# Mutations in a minibinder against a Daejeonella Rieske domain-containing protein

The target was a Rieske domain-containing protein from Daejeonella.

Target sequence: MRVYLVYIFILSTLISCSKDNLDRIPDVYVSYKITLQEFNIRSQNGLLVVNNQANTGVAGLIIYRRADGAYVAYDRCSSVDPQKRCAIVPDDPNLTATDPCSGAKFSLFDGSPVKAPAQRALKEYKVIITNFDLMVVN

Starting binder sequence: DIILKIAEKAAKTTNETTIIRYVAIALIKLYRELLYNPKKNKRRRRRRARRAIRIAKRVIRTKVKNKSAKRSLLKHIKTAEKLLKQ

Computed backbone of the complex, before any changes:
Amino acid sequence: MRVYLVYIFILSTLISCSKDNLDRIPDVYVSYKITLQEFNIRSQNGLLVVNNQANTGVAGLIIYRRADGAYVAYDRCSSVDPQKRCAIVPDDPNLTATDPCSGAKFSLFDGSPVKAPAQRALKEYKVIITNFDLMVVN
Amino acid sequence: DIILKIAEKAAKTTNETTIIRYVAIALIKLYRELLYNPKKNKRRRRRRARRAIRIAKRVIRTKVKNKSAKRSLLKHIKTAEKLLKQ
């Protein structure tokens, strides 16, 4: 009787843990630095796409200067089936971005889902502004 | 309607950064409603959207002094108006 209950308990915990990890954008090291001058030159309407490279999250970064003047940064990895690592693409105008694999859309203002099948927000990283530099870190 | 309430709150506030934030939030929620695949109550939802757009446009024109922010927000208004006509 006691051995049977232990098997049931162990089985239940293993199944639950596996599903939660697969549904989330993984935590990875993020450290990206660009001068404010280079950001202004390379960005389009306050938006810079950073293609996936070392220390730029799971699928690269979007760095976005909101209309209120605040900077935000998101992992480009869609929250829809994060295992695919499908990189979102900014829309025109730069208020939303689209996951080309699923058609999901996300707000660039706060990362929130705005079109199905998106249900979870994008993964957001901290932006630090100095006198000369913009840094994206976690 | 939460979109109308956010737009009206922006009309009552005097801090420009706060005004821009409320208008941007209202526009995001409006985009979500217009893109969400509208079904029932289309006429009522479109009427609410028109009123929200009208209030937001007035707030942008009269209370947003930063020219770059004003231009950006008005571009988003034009996109919302285009979606509303479809």
């Amino acid at each position: 009787m006691r051995v049977y209950l232990v098997y049931i308990f162990i089985l239940s915990t293993l199944i639950s843990c596996s599903k939660d990890n697969l549904d989330r954008i993984p935590d990875v090291y993020v450290s990206y630095k660009i001068t404010l001058q280079e950001f202004n030159i390379r960005s389009q309407n306050g938006l810079l796409v950073v293609n996936n490279q070392a220390n730029t999250g799971v699928a690269g970064l979007i760095i976005y200067r909101r209309a209120d003047g605040a900077y935000v940064a998101y992992d480009r990895c869609s929250s829809v089936d994060p295992q695919k690592r499908c990189a979102i693409v900014p829309d025109d105008p730069n208020l939303t971005a689209t996951d080309p694999c699923s058609g999901a859309k996300f707000s660039l203002f706060d990362g929130s889902p705005v079109k199905a099948p998106a249900q979870r927000a994008l993964k957001e990283y901290k932006v630090i502004i100095t006198n000369f530099d913009l840094m994206v870190v976690n | 309607d939460i979109i109308l309430k956010i737009a009206e709150k922006a009309a009552k506030t005097t801090n420009e950064t706060t005004i821009i934030r409320y208008v941007a939030i209202a526009l995001i929620k409006l985009y979500r409603e217009l893109l969400y695949n509208p079904k029932k109550n289309k006429r009522r939802r479109r009427r609410r959207a028109r009123r929200a757009i009208r209030i937001a446009k007035r707030v942008i024109r009269t209370k947003v002094k930063n020219k770059s922010a004003k231009r950006s927000l008005l571009k988003h208004i034009k996109t919302a108006e285009k979606l509303l006509k479809q």

All structures and binding effects reported here were inferred by computation, and none was observed experimentally.

## Helix 4 and the end of helix 2

Round 1 changed the binder's H to R at position 76, in helix 4, where the histidine lay against target P93 and L95. The mutation was predicted to be highly detrimental to binding. No reliable pose emerged, and the starting sequence remained the working design. A flexible, charged chain probably suited this nonpolar patch less well than a flat ring.

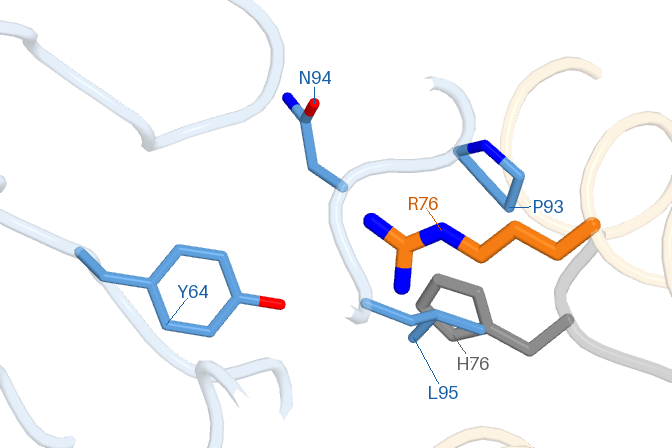
H to R at binder position 76 near target Y64, P93, N94 and L95, with the old side chain gray, the new one orange and target residues blue. In every panel, a dashed line is a polar contact in that particular model; some don't hold up in repeat predictions, and the text doesn't count them.

Round 2 changed Y to F at position 36, a helix 2 site without consistent target contact. The modelled complex seemed about as tightly bound, and the mutation was not kept. F36 lay along target P113, V114, K115 and A116, while binder L35 replaced R32 against target V114. The rearrangement apparently brought no net benefit.

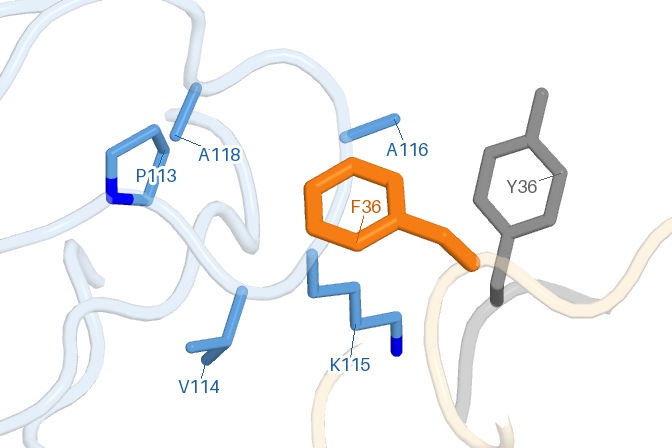
Y to F at binder position 36, with target P113, V114, K115, A116 and A118.

Round 3 changed T to W at position 79, where the threonine in helix 4 rested on target P93. The modelled variant was seemingly no different as a binder and was set aside. Tryptophan met the same proline and found no further partner, which may explain why its size added nothing.

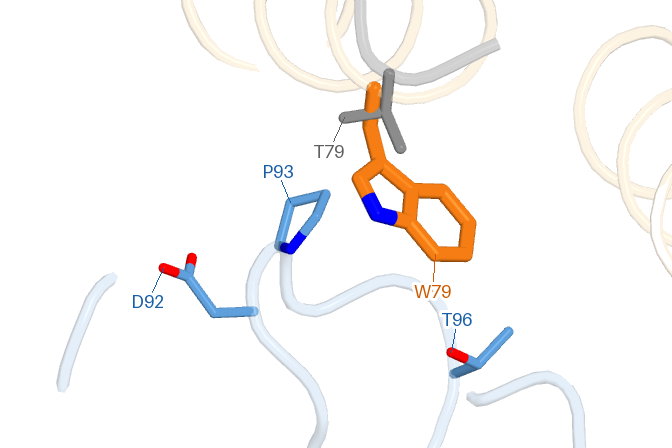
T to W at binder position 79, with target D92, P93 and T96.

Round 4 changed S to E at position 72, where the serine in helix 4 only grazed target A67. The mutation produced a large predicted gain in binding and entered the working design. E72 itself only brushed target N94, but elsewhere binder T17 met target D68, L35 met target K115, and Y36 hydrogen-bonded to the backbone of target A118. The benefit may therefore have been indirect, through a better seating of the whole binder.

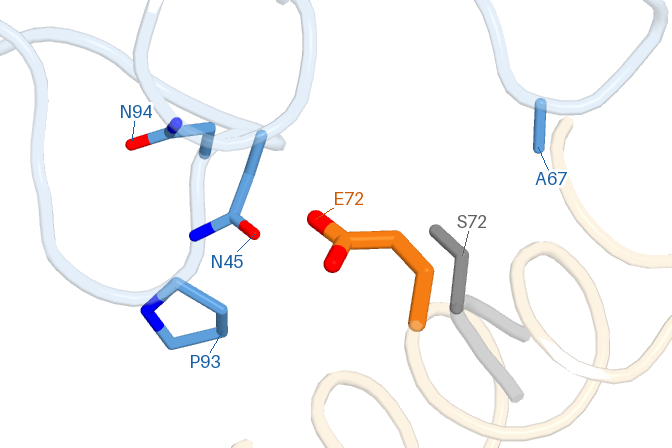
S to E at binder position 72, with target N45, A67, P93 and N94.

Round 5 changed L to K at position 35, where the leucine in helix 2 now leaned on target K115. Applied to the working design, it was predicted to harm binding severely and was dropped. The variant had no dependable pose. A positive charge near target K105 and K115 was plausibly repelled.

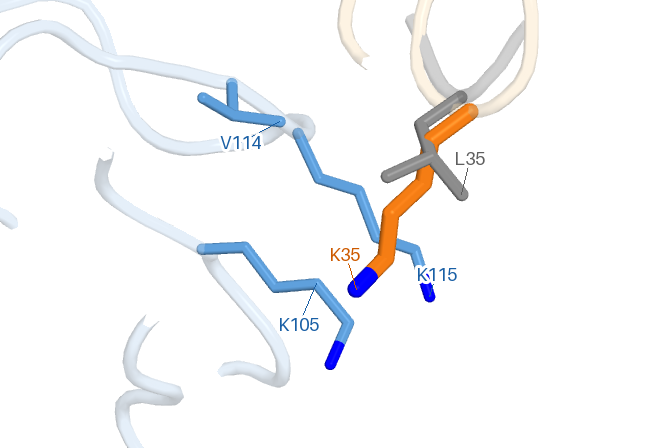
L to K at binder position 35, laid onto the earlier design's pose, with target K105, V114 and K115.

Round 6 changed K to V at position 75, where the lysine in helix 4 lay against target P93. With valine, the computed complex seemed more loosely bound, so lysine stayed. V75 still touched the proline, leaving the contacts uninformative, although valine's poor fit to helices may have contributed.

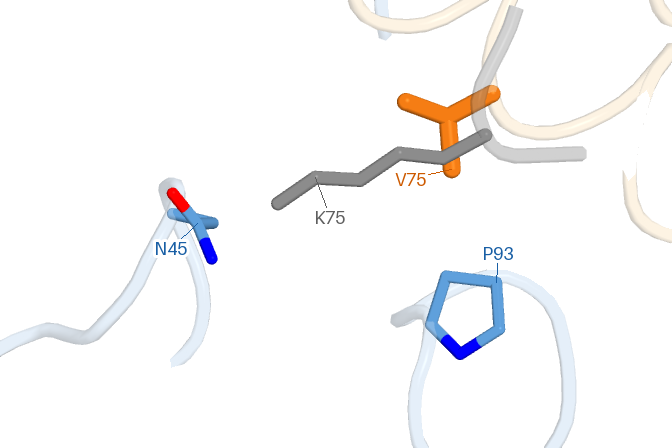
K to V at binder position 75, with target N45 and P93.

## The surfaces around target D68, P93 and F109

Round 7 changed R to I at position 21 in helix 2. The arginine formed a salt bridge with target D68 and lay against F109, though it also sat near the like charge of target R66. The modelled variant was seemingly a much weaker binder and was discarded. It found no reliable pose, suggesting that isoleucine could not make up for the lost charge pair.

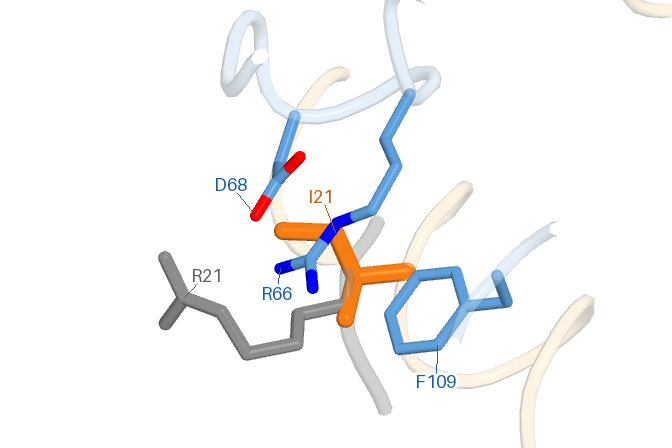
R to I at binder position 21, with target R66, D68 and F109.

Round 8 changed T to I at position 79, again replacing the threonine that rested on target P93. This produced a large predicted loss in binding, and threonine was retained. I79 still contacted the proline, so the contacts did not explain the loss. Bulk alone was an unlikely cause, since tryptophan had been tolerated before round 4.

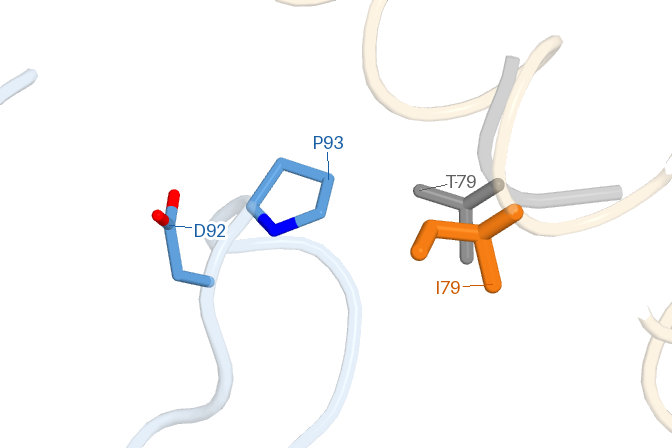
T to I at binder position 79, with target D92 and P93.

Round 9 changed R to Q at position 21, replacing the partner of target D68 and F109 with a neutral amide. The mutation was predicted to be strongly detrimental to binding and was not adopted. Q21 hydrogen-bonded to target D68, but binder T17, I25 and I28 lost their contacts with target D68, F109 and L95, respectively. A hydrogen bond apparently could not hold helix 2 as the arginine had.

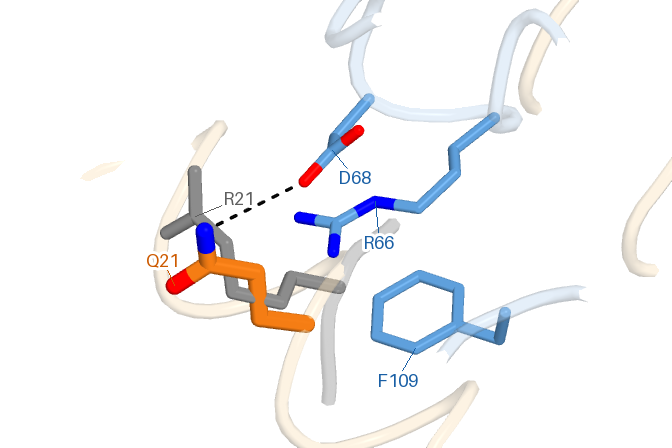
R to Q at binder position 21, with target R66, D68 and F109.

Round 10 changed T to Y at position 17, where the threonine in helix 2 sat against target D68. With tyrosine, the predicted complex seemed far more loosely bound, and the working design was unchanged. No pose could be assigned with confidence. The large ring may have crowded the target loop carrying D68.

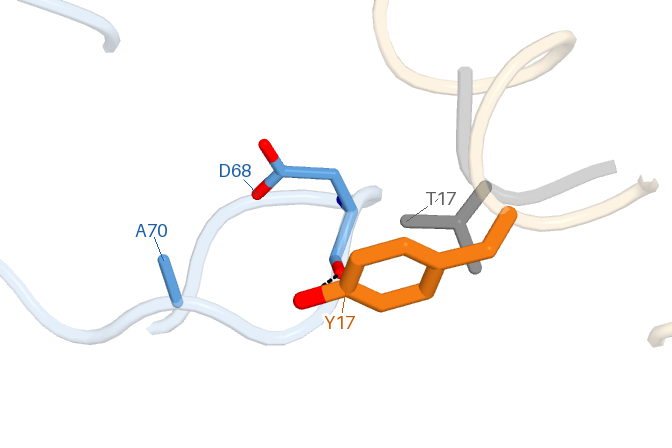
T to Y at binder position 17, with target D68 and A70.

Round 11 changed R to M at position 21, putting a long, uncharged chain where arginine met target D68 and F109. In the model, this variant was seemingly a far weaker binder, and arginine stayed. The pose was uncertain, which suggested that length and flexibility were insufficient without the charge.

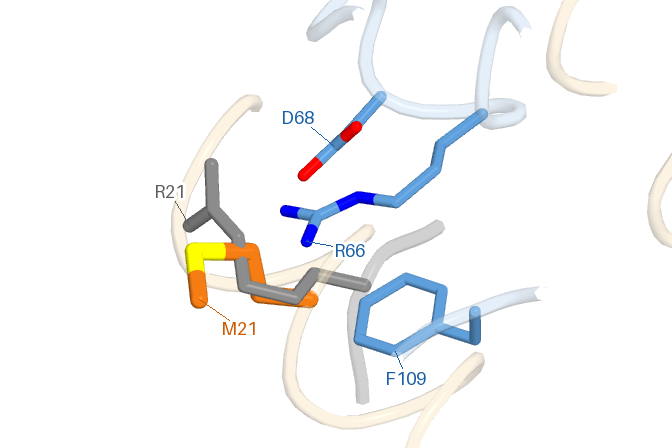
R to M at binder position 21, with target R66, D68 and F109.

Round 12 changed I to Q at position 28, where the isoleucine in helix 2 nestled against target L95, S107 and F109. Introduced into the working design, it produced a steep predicted loss in binding and was rejected. No convincing pose remained. Burying a polar amide against leucine and phenylalanine was probably costly.

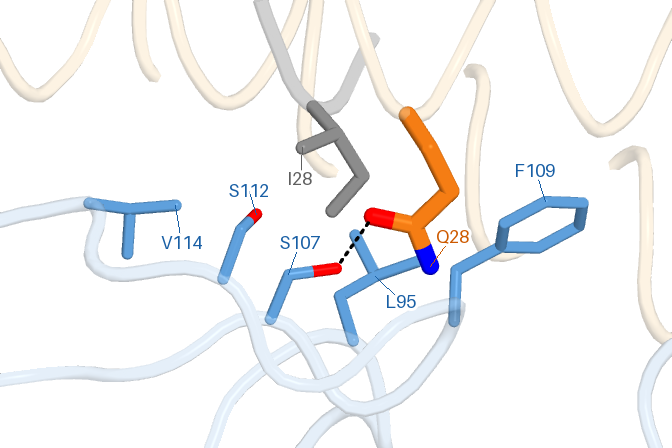
I to Q at binder position 28, with target L95, S107, F109, S112 and V114.

Round 13 changed R to A at position 21, trimming the side chain that reached target D68 and F109 to a methyl group. This was predicted to be detrimental to binding and was not kept. A21 only skimmed those target residues. The loss was milder than with isoleucine, glutamine or methionine, perhaps because alanine gave up the salt bridge without adding ill-fitting bulk.

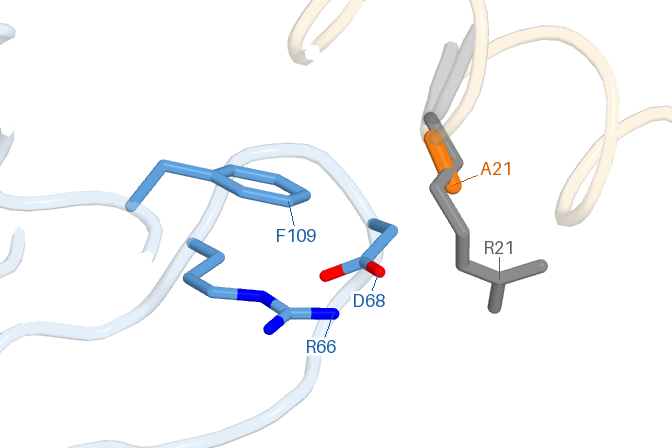
R to A at binder position 21, with target R66, D68 and F109.

## The face from target Y64 and A67 to the K115 loop

Round 14 changed H to Y at position 76, where the histidine lay against target P93 and L95. The modelled complex seemed more tightly bound, and the variant became the working design. Y76 kept that packing and hydrogen-bonded to target Y64, although binder I25 lost touch with target F109. Unlike arginine, tyrosine preserved a flat ring, and its hydroxyl probably supplied a useful extra anchor.

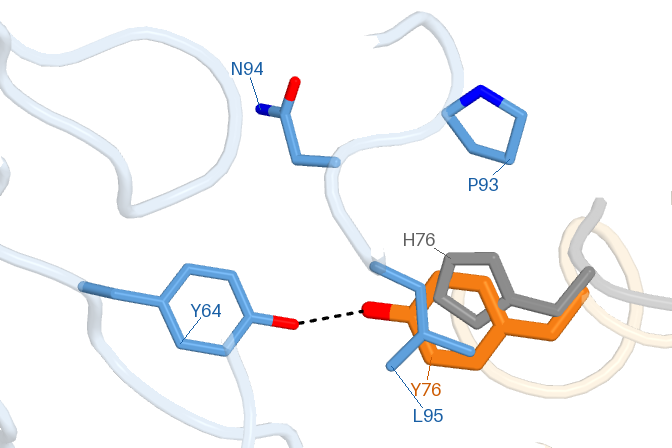
H to Y at binder position 76, with target Y64, P93, N94 and L95.

Round 15 changed L to Y at position 35, where the leucine contacted target K115. Modelled with the target, the variant was seemingly a stronger binder and was carried forward. Y35 spread across target K105, V114 and K115, and binder K75 regained a contact with target P93. A broad, neutral ring could plausibly cover the valine and the hydrocarbon stems of the lysines without repelling their charges.

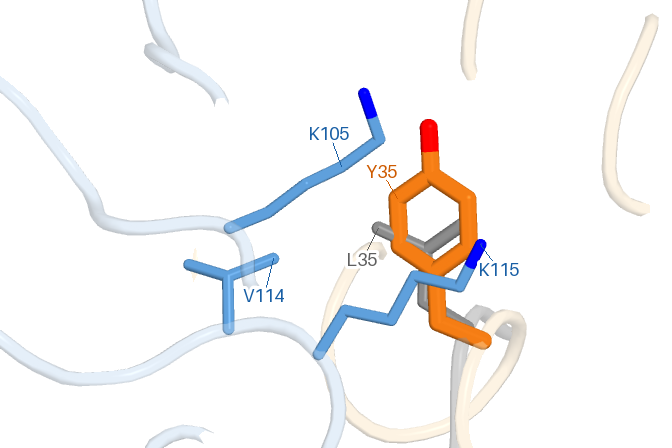
L to Y at binder position 35, with target K105, V114 and K115.

Round 16 changed Y to R at position 35, replacing the ring that covered target K105, V114 and K115. The mutation produced a large predicted loss in binding, so tyrosine remained. As with lysine in round 5, no reliable pose resulted, again pointing to repulsion from the target's lysines.

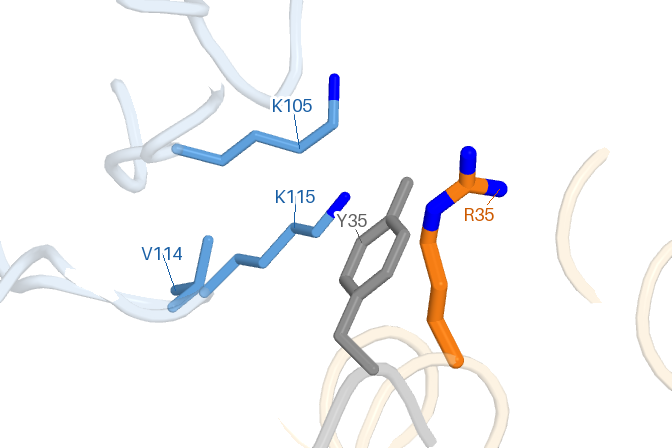
Y to R at binder position 35, with target K105, V114 and K115.

Round 17 changed Y to F at position 31, where the tyrosine in helix 2 lay against target L95 and T96. Removing the hydroxyl was predicted to be detrimental to binding, and the mutation was dropped. F31 touched the same residues, so the contacts did not reveal what the hydroxyl contributed.

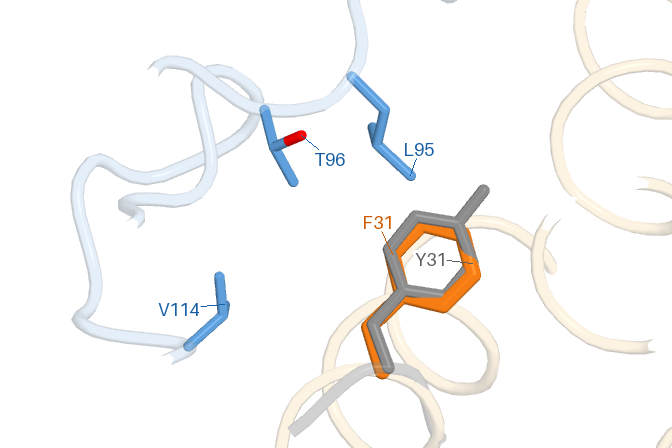
Y to F at binder position 31, with target L95, T96 and V114.

Round 18 changed L to F at position 73, where the leucine in helix 4 made only glancing contact with target A67. The computed complex seemed about as tightly bound, and leucine was retained. F73 pressed more fully on target A67 and binder T17 returned to target D68, but binder Y76 lost its hydrogen bond to target Y64. These changes may have cancelled out.

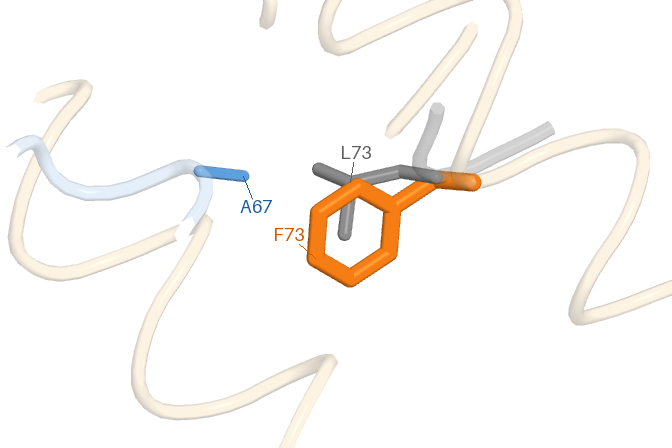
L to F at binder position 73, with target A67.

## The complete interface

The best design was the working design from round 15, which carried S to E at position 72, H to Y at position 76 and L to Y at position 35. Its interface was modelled with confidence, and it was predicted to bind far better than the starting design.

Final binder sequence: DIILKIAEKAAKTTNETTIIRYVAIALIKLYRELYYNPKKNKRRRRRRARRAIRIAKRVIRTKVKNKSAKRELLKYIKTAEKLLKQ

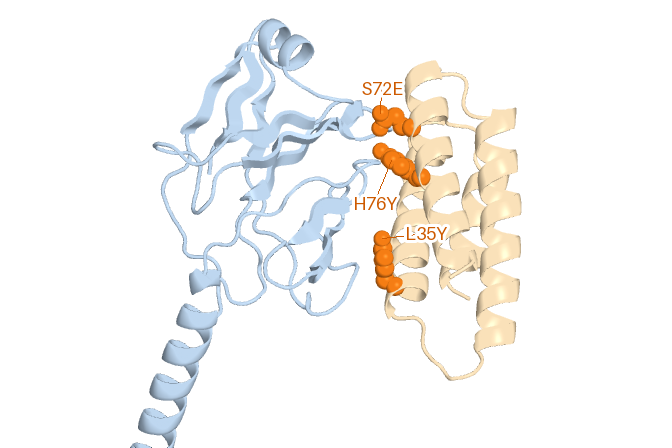
The whole final complex, with the target pale blue, the binder pale orange and side chains that differ from the start shown as orange spheres.

Along binder helix 2, the predictions favored arginine at position 21 to pair with target D68, hydrophobic isoleucine at 28 against target L95 and F109, and tyrosines at 31, beside target L95 and T96, and at 35, across target K105, V114 and K115. Binder I20 and A24 added untested packing on target A67 and D68 and on F109, respectively, while binder R32 and Y36 lined the target's P113 to A116 loop.

In helix 4, the predictions favored tyrosine at 76, lying on target P93 and L95 and hydrogen-bonding to Y64, with binder K75 and T79 also against that proline. Glutamate at 72 was strongly favored despite little direct contact. Larger rings at 73 and 79 offered no predicted advantage.

The predictions argued against positive charge at binder positions 35 and 76, uncharged replacements at 21, a polar amide at 28, a bulky ring at 17, loss of the hydroxyl at 31, valine at 75 and isoleucine at 79.